The target is the phage terminase small subunit from Bacillota, possibly a single domain of it.

Target sequence: MAIYTKEEKEKLIKKELSKLKRTYNNLPKNKQPIADKLIIELAFMAVTLDELKQEINETGVIDEMPQGSYSILREHPAVKTYNTTIQRYSTLYKQLSELYPKEEPTNNKSNDTPDPLQVFLEKHK

Starting binder sequence: SPRKEIIRGPMEIVENHLEVLYITLRKVEKASGENKEAIIKELEEKIKIEEDKYEELLELLKQ

Modelled complex:
């Protein structure tokens, strides 16, 4: 069941694409083409996640499956697709973030200190 | 700032995920099914993990 028409989804993807391009527009020249491809995929997935969230809210999250005198709760297909898509989004986002230039070292201090953002992204990949 | 915007990306996704988890939990709580309690436990564990992620991202934004 589609939450958005094709035209609506294309508009939302274009908006998300512009947002990501503004964020990732100052990459080294050898990395920018790679980032541009990741941004396209991430924009599509961001809108897909929003669409799936609305589908889950409107139609249900759990199917009751009759088992004779009882029923068993089973994950709705939209929830399964949501979980797959969010995992893929997280993986691609980590790849995109790794293309961003590392913060310049602060002189005389903790050049060996891990970047907290990169620690987060690695921990939660 | 570019760093803050890079952090906001994952933060928005965690927010979206939490909304789905909260919706799911509320609907499962109202449902009837033999495996209901097991599903609630799994959802609560996932919610805790995502809430902890959200707090970590908030802390990164404050830096």
């Amino acid at each position: 069941m589609a939450i958005y028409t094709k035209e609506e989804k294309e508009k939302l993807i274009k908006k998300e694409l512009s947002k990501l391009k503004r964020t990732y527009n100052n990459l080294p020249k050898n990395k920018q083409p790679i980032a541009d491809k990741l941004i396209i995929e991430l924009a599509f997935m961001a809108v897909t996640l929003d669409e799936l969230k609305q589908e889950i809210n409107e139609t249900g999250v759990i199917d009751e499956m009759p088992q004779g005198s009882y029923s068993i709760l089973r994950e709705h297909p939209a929830v399964k697709t949501y979980n797959t898509t969010i995992q893929r989004y997280s993986t691609l986002y980590k790849q995109l973030s790794e293309l961003y230039p590392k913060e310049e070292p602060t002189n005389n201090k903790s050049n060996d200190t891990p970047d907290p953002l990169q620690v987060f992204l690695e921990k939660h990949k | 700032s570019p760093r803050k915007e890079i952090i906001r990306g994952p933060m928005e996704i965690v927010e979206n995920h939490l909304e789905v988890l909260y919706i799911t939990l509320r609907k499962v709580e109202k449902a009837s099914g033999e495996n209901k309690e097991a599903i609630i436990k799994e959802l609560e564990e996932k919610i805790k993990i995502e809430e902890d992620k959200y707090e970590e991202l908030l802390e990164l934004l404050k830096q």

All structures and effects on binding described here were predicted by computer, not measured.

## Trial 1: E12W + L57I

The starting design served as the first template. On its first helix, E12 formed a salt bridge with target K19 but lay near the like-charged target E16; on its second, L57 rested against target F120. Relative to the template, E12W + L57I was predicted to bind far worse. W12 lay against target A46, L49 and Y89, and I57 still reached F120. The new hydrophobic contacts may not have repaid the lost ion pair, although either replacement could have been responsible.

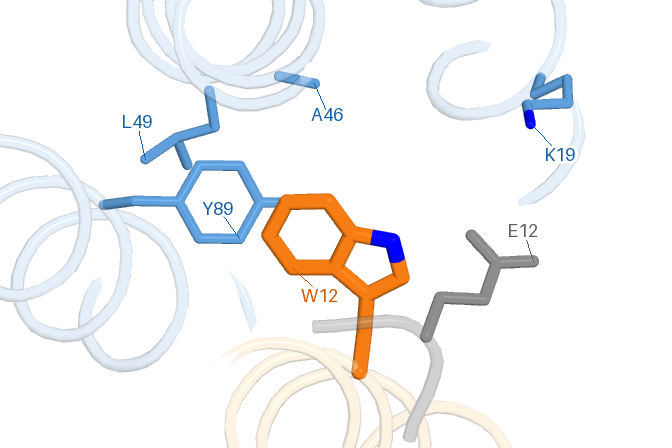
E12W near target K19, A46, L49 and Y89, with the old side chain gray, the new one orange and target residues blue. Here and below, any dashes link polar atoms that lie close in one sampled model; a bond that most other predictions lack is treated as absent in the text.

## Trial 2: K27G + K53S

Binder K27 hydrogen-bonded to the backbone of target N57 and leaned on V61, while binder K53 lay against target F120 and H124. In the K27G + K53S variant, predicted recognition of the target was much poorer than in the template. G27 only grazed V61, and S53 kept F120 alone. The long lysine chains probably supplied useful contact surface, and glycine also tends to loosen a helix.

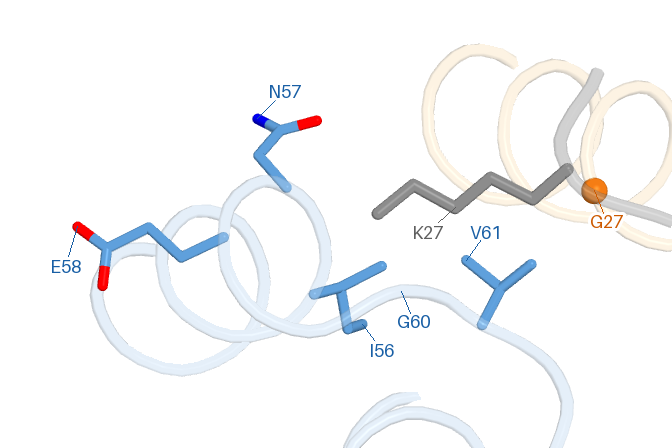
K27G beside target N57 and V61.

## Trial 3: R3Y + E5K + L60Q

Binder R3 paired with target D115 and touched L117, binder E5 met target T23, and binder L60 covered target P116, L117 and F120. Predicted affinity after R3Y + E5K + L60Q was greatly reduced. The binder shifted: Y3 moved to target E103, K5 made only glancing contacts, and Q60 had no steady partner. Binder I6 and I7 also left L117, so uncovering this hydrophobic patch was a likely cost.

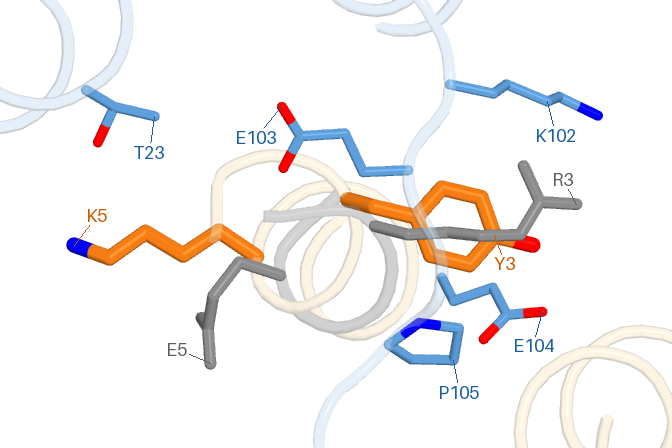
R3Y and E5K with target T23 and K102 to P105, the old binder laid onto the new pose.

## Trial 4: I6Y + N16Y + T24V

Binder I6 sat among target Y24, Y100 and L117, with a backbone hydrogen bond to Y93. Binder N16 touched target K53 and hydrogen-bonded to Y82, and binder T24 met target V61. The computed verdict on I6Y + N16Y + T24V was sharply reduced binding. Y6 kept Y100 and bonded to the backbone of target P101, Y16 spread over target L49, Y82, I86 and Y89, and V24 stayed on V61. The bulky rings may have disturbed the fit, since binder P10, H17 and L60 all gave up contacts with target aromatics.

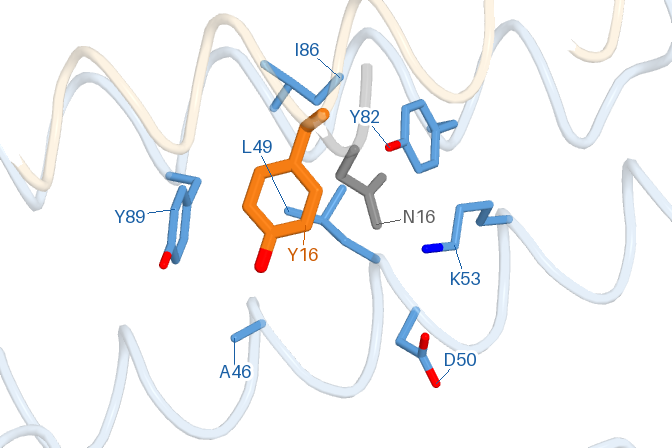
N16Y among target L49, K53, Y82, I86 and Y89.

## Trial 5: R3H + P10V + I13L

Alongside the salt bridge from binder R3 to target D115, binder P10 touched target Y93, and binder I13 lay on target I86 and Y89. As a result of R3H + P10V + I13L, much of the predicted affinity was lost. V10 added target L121 and L13 added target S90, but H3 scarcely reached D115 or L117. Histidine is shorter than arginine and mostly neutral, so the broken salt bridge was a plausible cause.

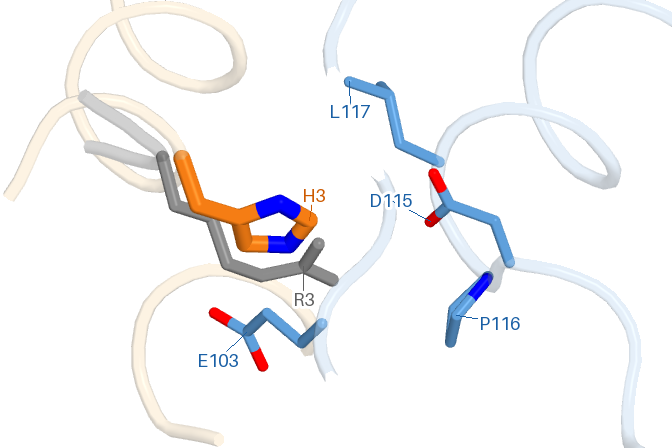
R3H near target E103, D115, P116 and L117.

## Trial 6: R3W + K27L + L60F

Binder R3 had paired with target D115, binder K27 had bonded to the backbone of target N57, and binder L60 had covered target P116, L117 and F120. Against the template, R3W + K27L + L60F came out far worse in predicted binding. No reliable pose emerged, so new contacts could not be assigned. Losing polar anchors at separate sites may have been too much.

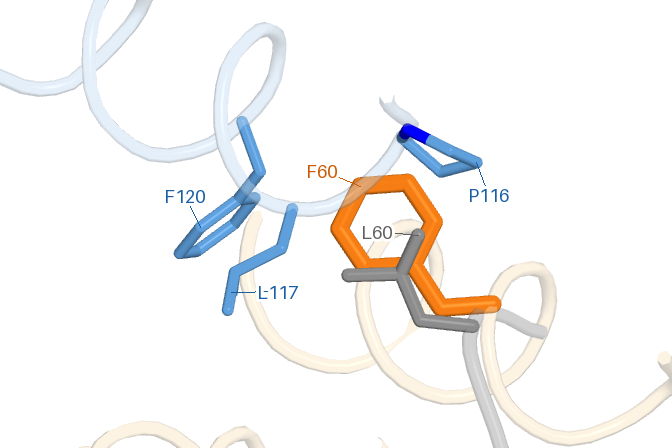
L60F with target P116, L117 and F120.

## Trial 7: E5L + E19D + E56K

Binder E5 touched target T23, and binder E19 formed a salt bridge with target K53. Binder E56 lay on target F120, paired with K123 and hydrogen-bonded to H124. The E5L + E19D + E56K variant was expected to recognize the target far less well than the template. L5 kept T23 and D19 kept the salt bridge, but K56 put a positive charge next to K123. That repulsion probably contributed, as may the loss of binder I6's contacts with target Y24, Y93 and L117.

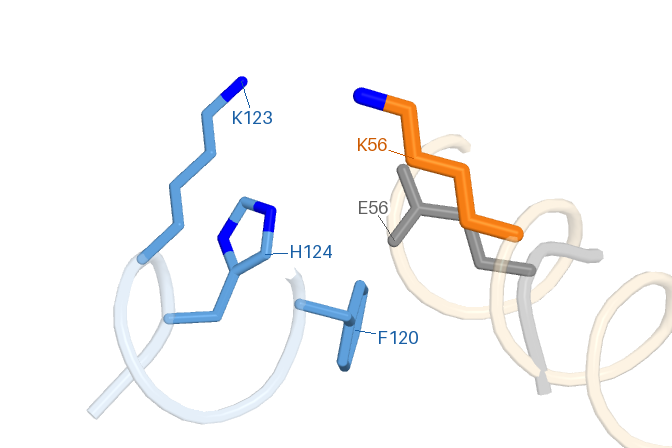
E56K facing target F120, K123 and H124.

## Trial 8: R3I + E56K

Binder R3 and E56 formed salt bridges with target D115 and K123, respectively. After R3I + E56K, modelled affinity fell steeply, and the binder could not be placed with confidence. Neither new side chain could sustain its predecessor's ion pair, which suggested that charge complementarity mattered along this part of the target.

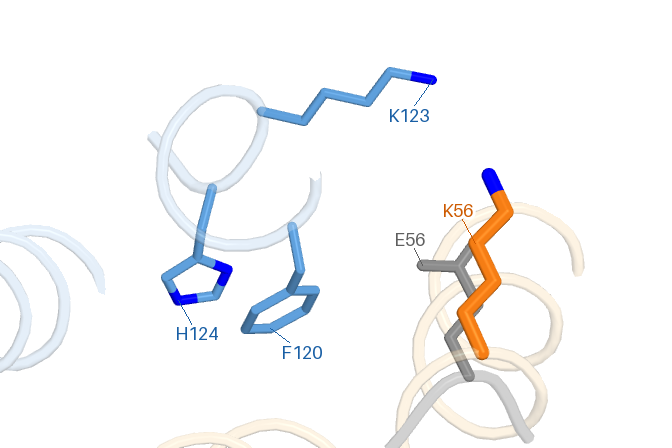
E56K with target F120, K123 and H124.

## Trial 9: E19P + A31D

Binder E19 paired with target K53, and A31, in the binder's loop, touched target L73. For E19P + A31D, the verdict was a large drop in predicted binding. The binder adopted a different pose in which neither new residue held a steady contact. Proline within a helix interrupts backbone hydrogen bonding, and aspartate is a poor partner for leucine; either could have dislodged the binder.

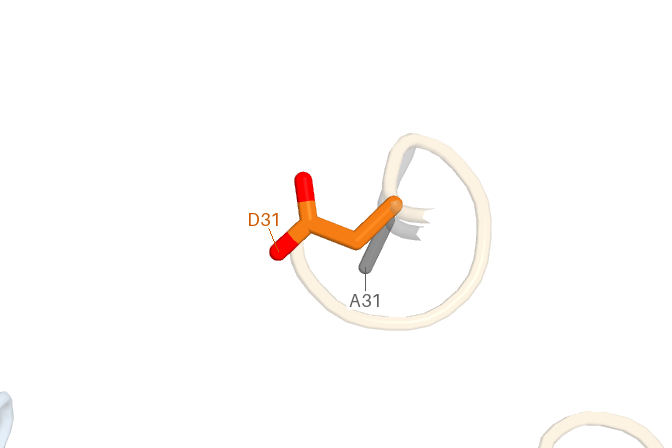
A31D, with the old binder laid onto the new pose and no target residue close enough to be drawn.

## Trial 10: E19A + E56Y

The binder's glutamates E19 and E56 had been paired with target K53 and K123. With E19A + E56Y, predicted affinity was largely lost, and no dependable pose was found. Both replacements removed a negative charge opposite a lysine, a likely source of the loss.

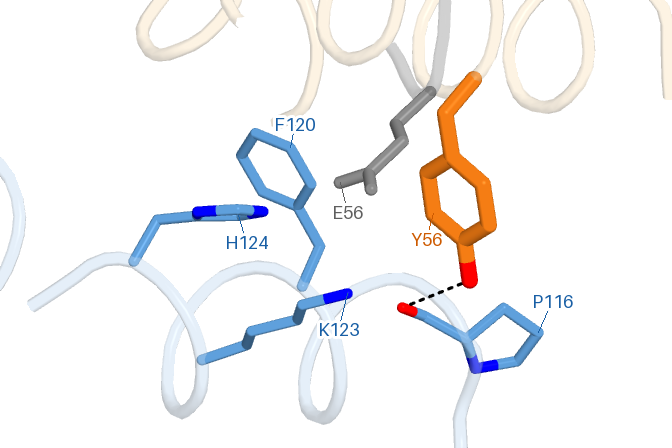
E56Y with target P116, F120, K123 and H124.

## Trial 11: P2Y + E19Q + K53A

Binder P2 touched target Y100, binder E19 paired with target K53, and the binder's own K53 lay against target F120 and H124. Compared with the template, P2Y + E19Q + K53A was computed to bind far worse. The pose was too uncertain to explain why. Glutamine's lack of charge and alanine's short reach were both candidates.

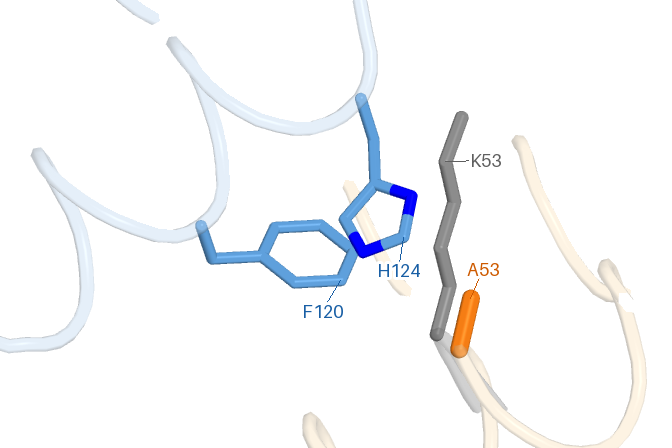
Binder K53A with target F120 and H124.

## Trial 12: P10Y + N35D

Binder P10 touched only target Y93, while N35, in the binder's loop, met target I72 and L73 and bonded to the L73 backbone. In the P10Y + N35D variant, predicted recognition improved over the template. Y10 lay against target Y93, K94 and L121 and hydrogen-bonded to S97, and D35 kept asparagine's contacts. Tyrosine probably filled space that proline had left open, and may have steadied the helix, though it was not tested alone. This variant became the template.

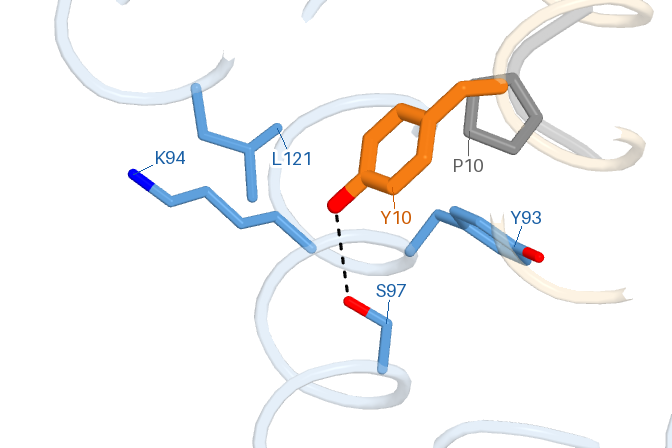
P10Y among target Y93, K94, S97 and L121.

## Trial 13: I6M + Q63R

Binder I6 now touched target Y24 and Y100 and kept its backbone bond to Y93; binder Q63 only brushed target P116. Predicted affinity after I6M + Q63R was reduced. M6 retained those contacts and added target S97, while R63 stayed marginal. The contacts did not explain the decline, although flexible methionine may cost more to hold in place than isoleucine.

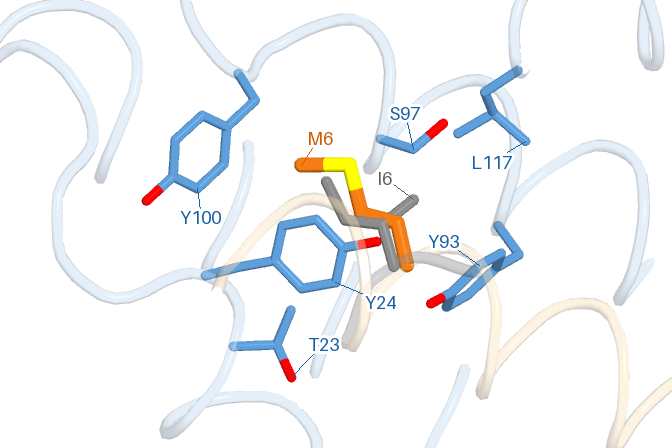
I6M among target Y24, Y93, S97 and Y100.

## Trial 14: T24V + K48A + L60V

Binder T24 touched target V61, binder K48 had no steady partner, and binder L60 covered target P116, L117 and F120. The modelled verdict on T24V + K48A + L60V was improved binding. V24 reached target V79 as well as V61, A48 stayed clear of the interface, and V60 kept P116 and L117. Binder Y10 also gained target L117, and binder Q63 settled on P116. A methyl in place of threonine's hydroxyl plausibly suited the target's valines, but T24V had also been part of the far poorer variant in trial 4, and its share was unknown. All three replacements entered the template.

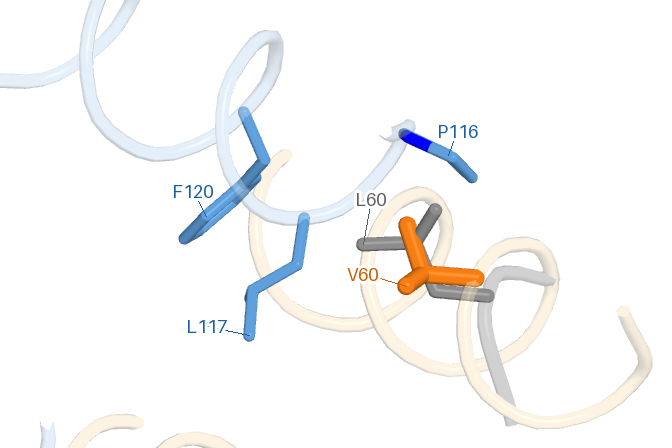
L60V against target P116, L117 and F120.

## Trial 15: R3W + G9F + Y10L

Binder R3 paired with target D115, and binder G9 grazed target Y93. Binder Y10 touched target Y93, K94, L117 and L121 and bonded to S97. As a result of R3W + G9F + Y10L, predicted affinity dropped sharply. In a shifted pose, W3 lay among target P101, K102, P116 and L117 and hydrogen-bonded to D115, F9 met target L20, Y24 and Y93, and L10 kept only Y93. The new rings apparently did not make up for tyrosine's contacts and the lost salt bridges, including that of binder E12 with target K19.

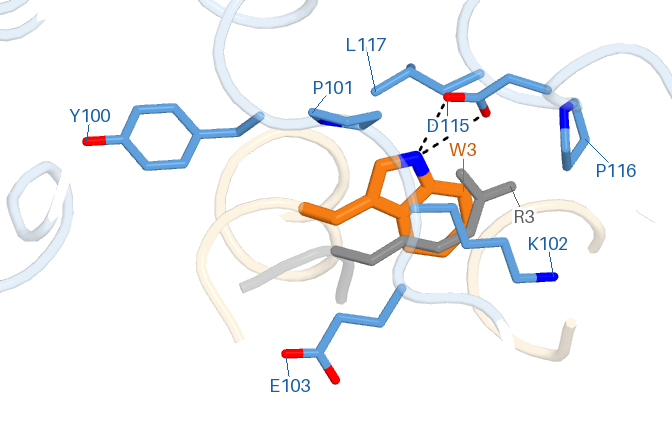
R3W near target P101, K102, D115, P116 and L117.

## Trial 16: Y10R + S32T + L57F

Binder Y10 spanned target Y93, K94, S97, L117 and L121, binder S32 brushed target E64 and L73, and binder L57 rested on target F120. Set against the template, Y10R + S32T + L57F was predicted to be a far weaker binder. R10 retained only Y93, T32 remained marginal, and F57 stayed on F120, which binder K53 no longer touched. Arginine seemed ill suited to a largely hydrophobic site bordered by a lysine, and F57 may have crowded its neighbor.

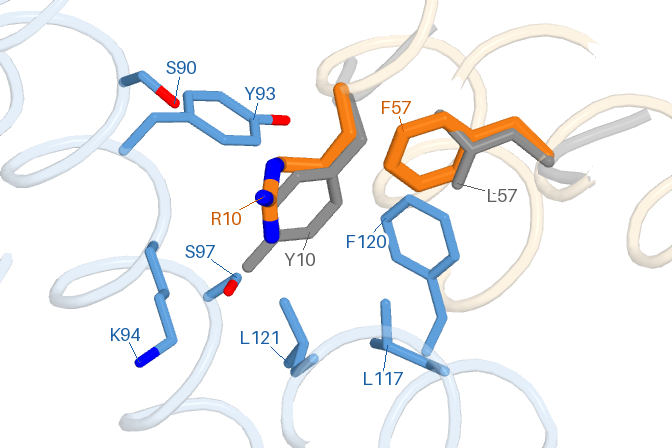
Y10R and L57F with target Y93, K94, S97, L117, F120 and L121.

## Trial 17: G33A + I40A + K62A

Binder G33 skimmed target S71 and L73, while binder I40 and K62 had no steady target contact. In the G33A + I40A + K62A variant, predicted recognition was about equal to that of the template. A33 touched target E64, I72 and L73, and the other two alanines stayed off the interface. These positions seemed peripheral, though small effects could have cancelled. The template was kept.

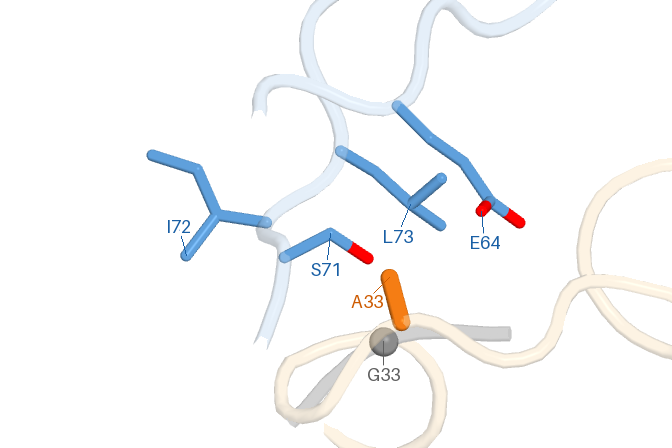
G33A beside target E64, S71, I72 and L73.

## Trial 18: Y10W + D35L

Binder Y10 combined ring packing with a hydrogen bond to target S97, whereas binder D35 by now only grazed target L73. After Y10W + D35L, computed affinity was reduced. W10 touched target S90, Y93, K94, F120 and L121 but lacked the S97 bond and the L117 contact, and L35 found no steady partner. Tryptophan probably filled the site without replacing tyrosine's hydroxyl, although D35L may have shared the cost.

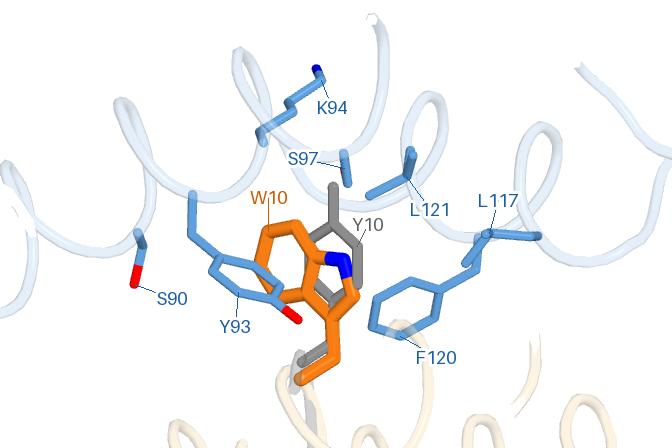
Y10W among target S90, Y93, K94, S97, F120 and L121.

## What the predictions favored

The best design was the template from trial 14, carrying P10Y + T24V + N35D + K48A + L60V. It had a confidently modelled interface and was predicted to bind far better than the starting design.

Final binder sequence: SPRKEIIRGYMEIVENHLEVLYIVLRKVEKASGEDKEAIIKELEEKIAIEEDKYEELLEVLKQ

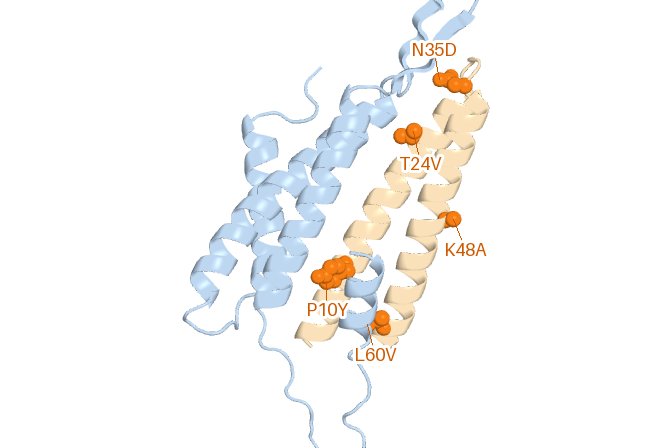
The final complex, with the target pale blue, the binder pale orange and the side chains that differ from the start as orange spheres.

Because replacements were always combined, each preference was an inference. The predictions favored a first helix with hydrophobic side chains along its contact face: binder I6 against target Y24 and Y100, binder I13 against target I86 and Y89, and binder V24 against target V61 and V79. At binder position 10 they favored tyrosine, with its ring among target Y93, K94, L117 and L121 and its hydroxyl at S97. On the second helix, they favored binder K53 and L57 against target F120, and a compact aliphatic residue at binder position 60 over target P116 and L117.

They also favored keeping the polar anchors: binder R3 with target D115, binder E12 with target K19, binder E19 with target K53, binder E56 with target K123 and H124, and binder K27 with the backbone of target N57. They disfavored removing or reversing those charges, shortening the binder's contacting lysines, placing proline at position 19, and adding bulky rings at the expense of existing salt bridges and hydrogen bonds.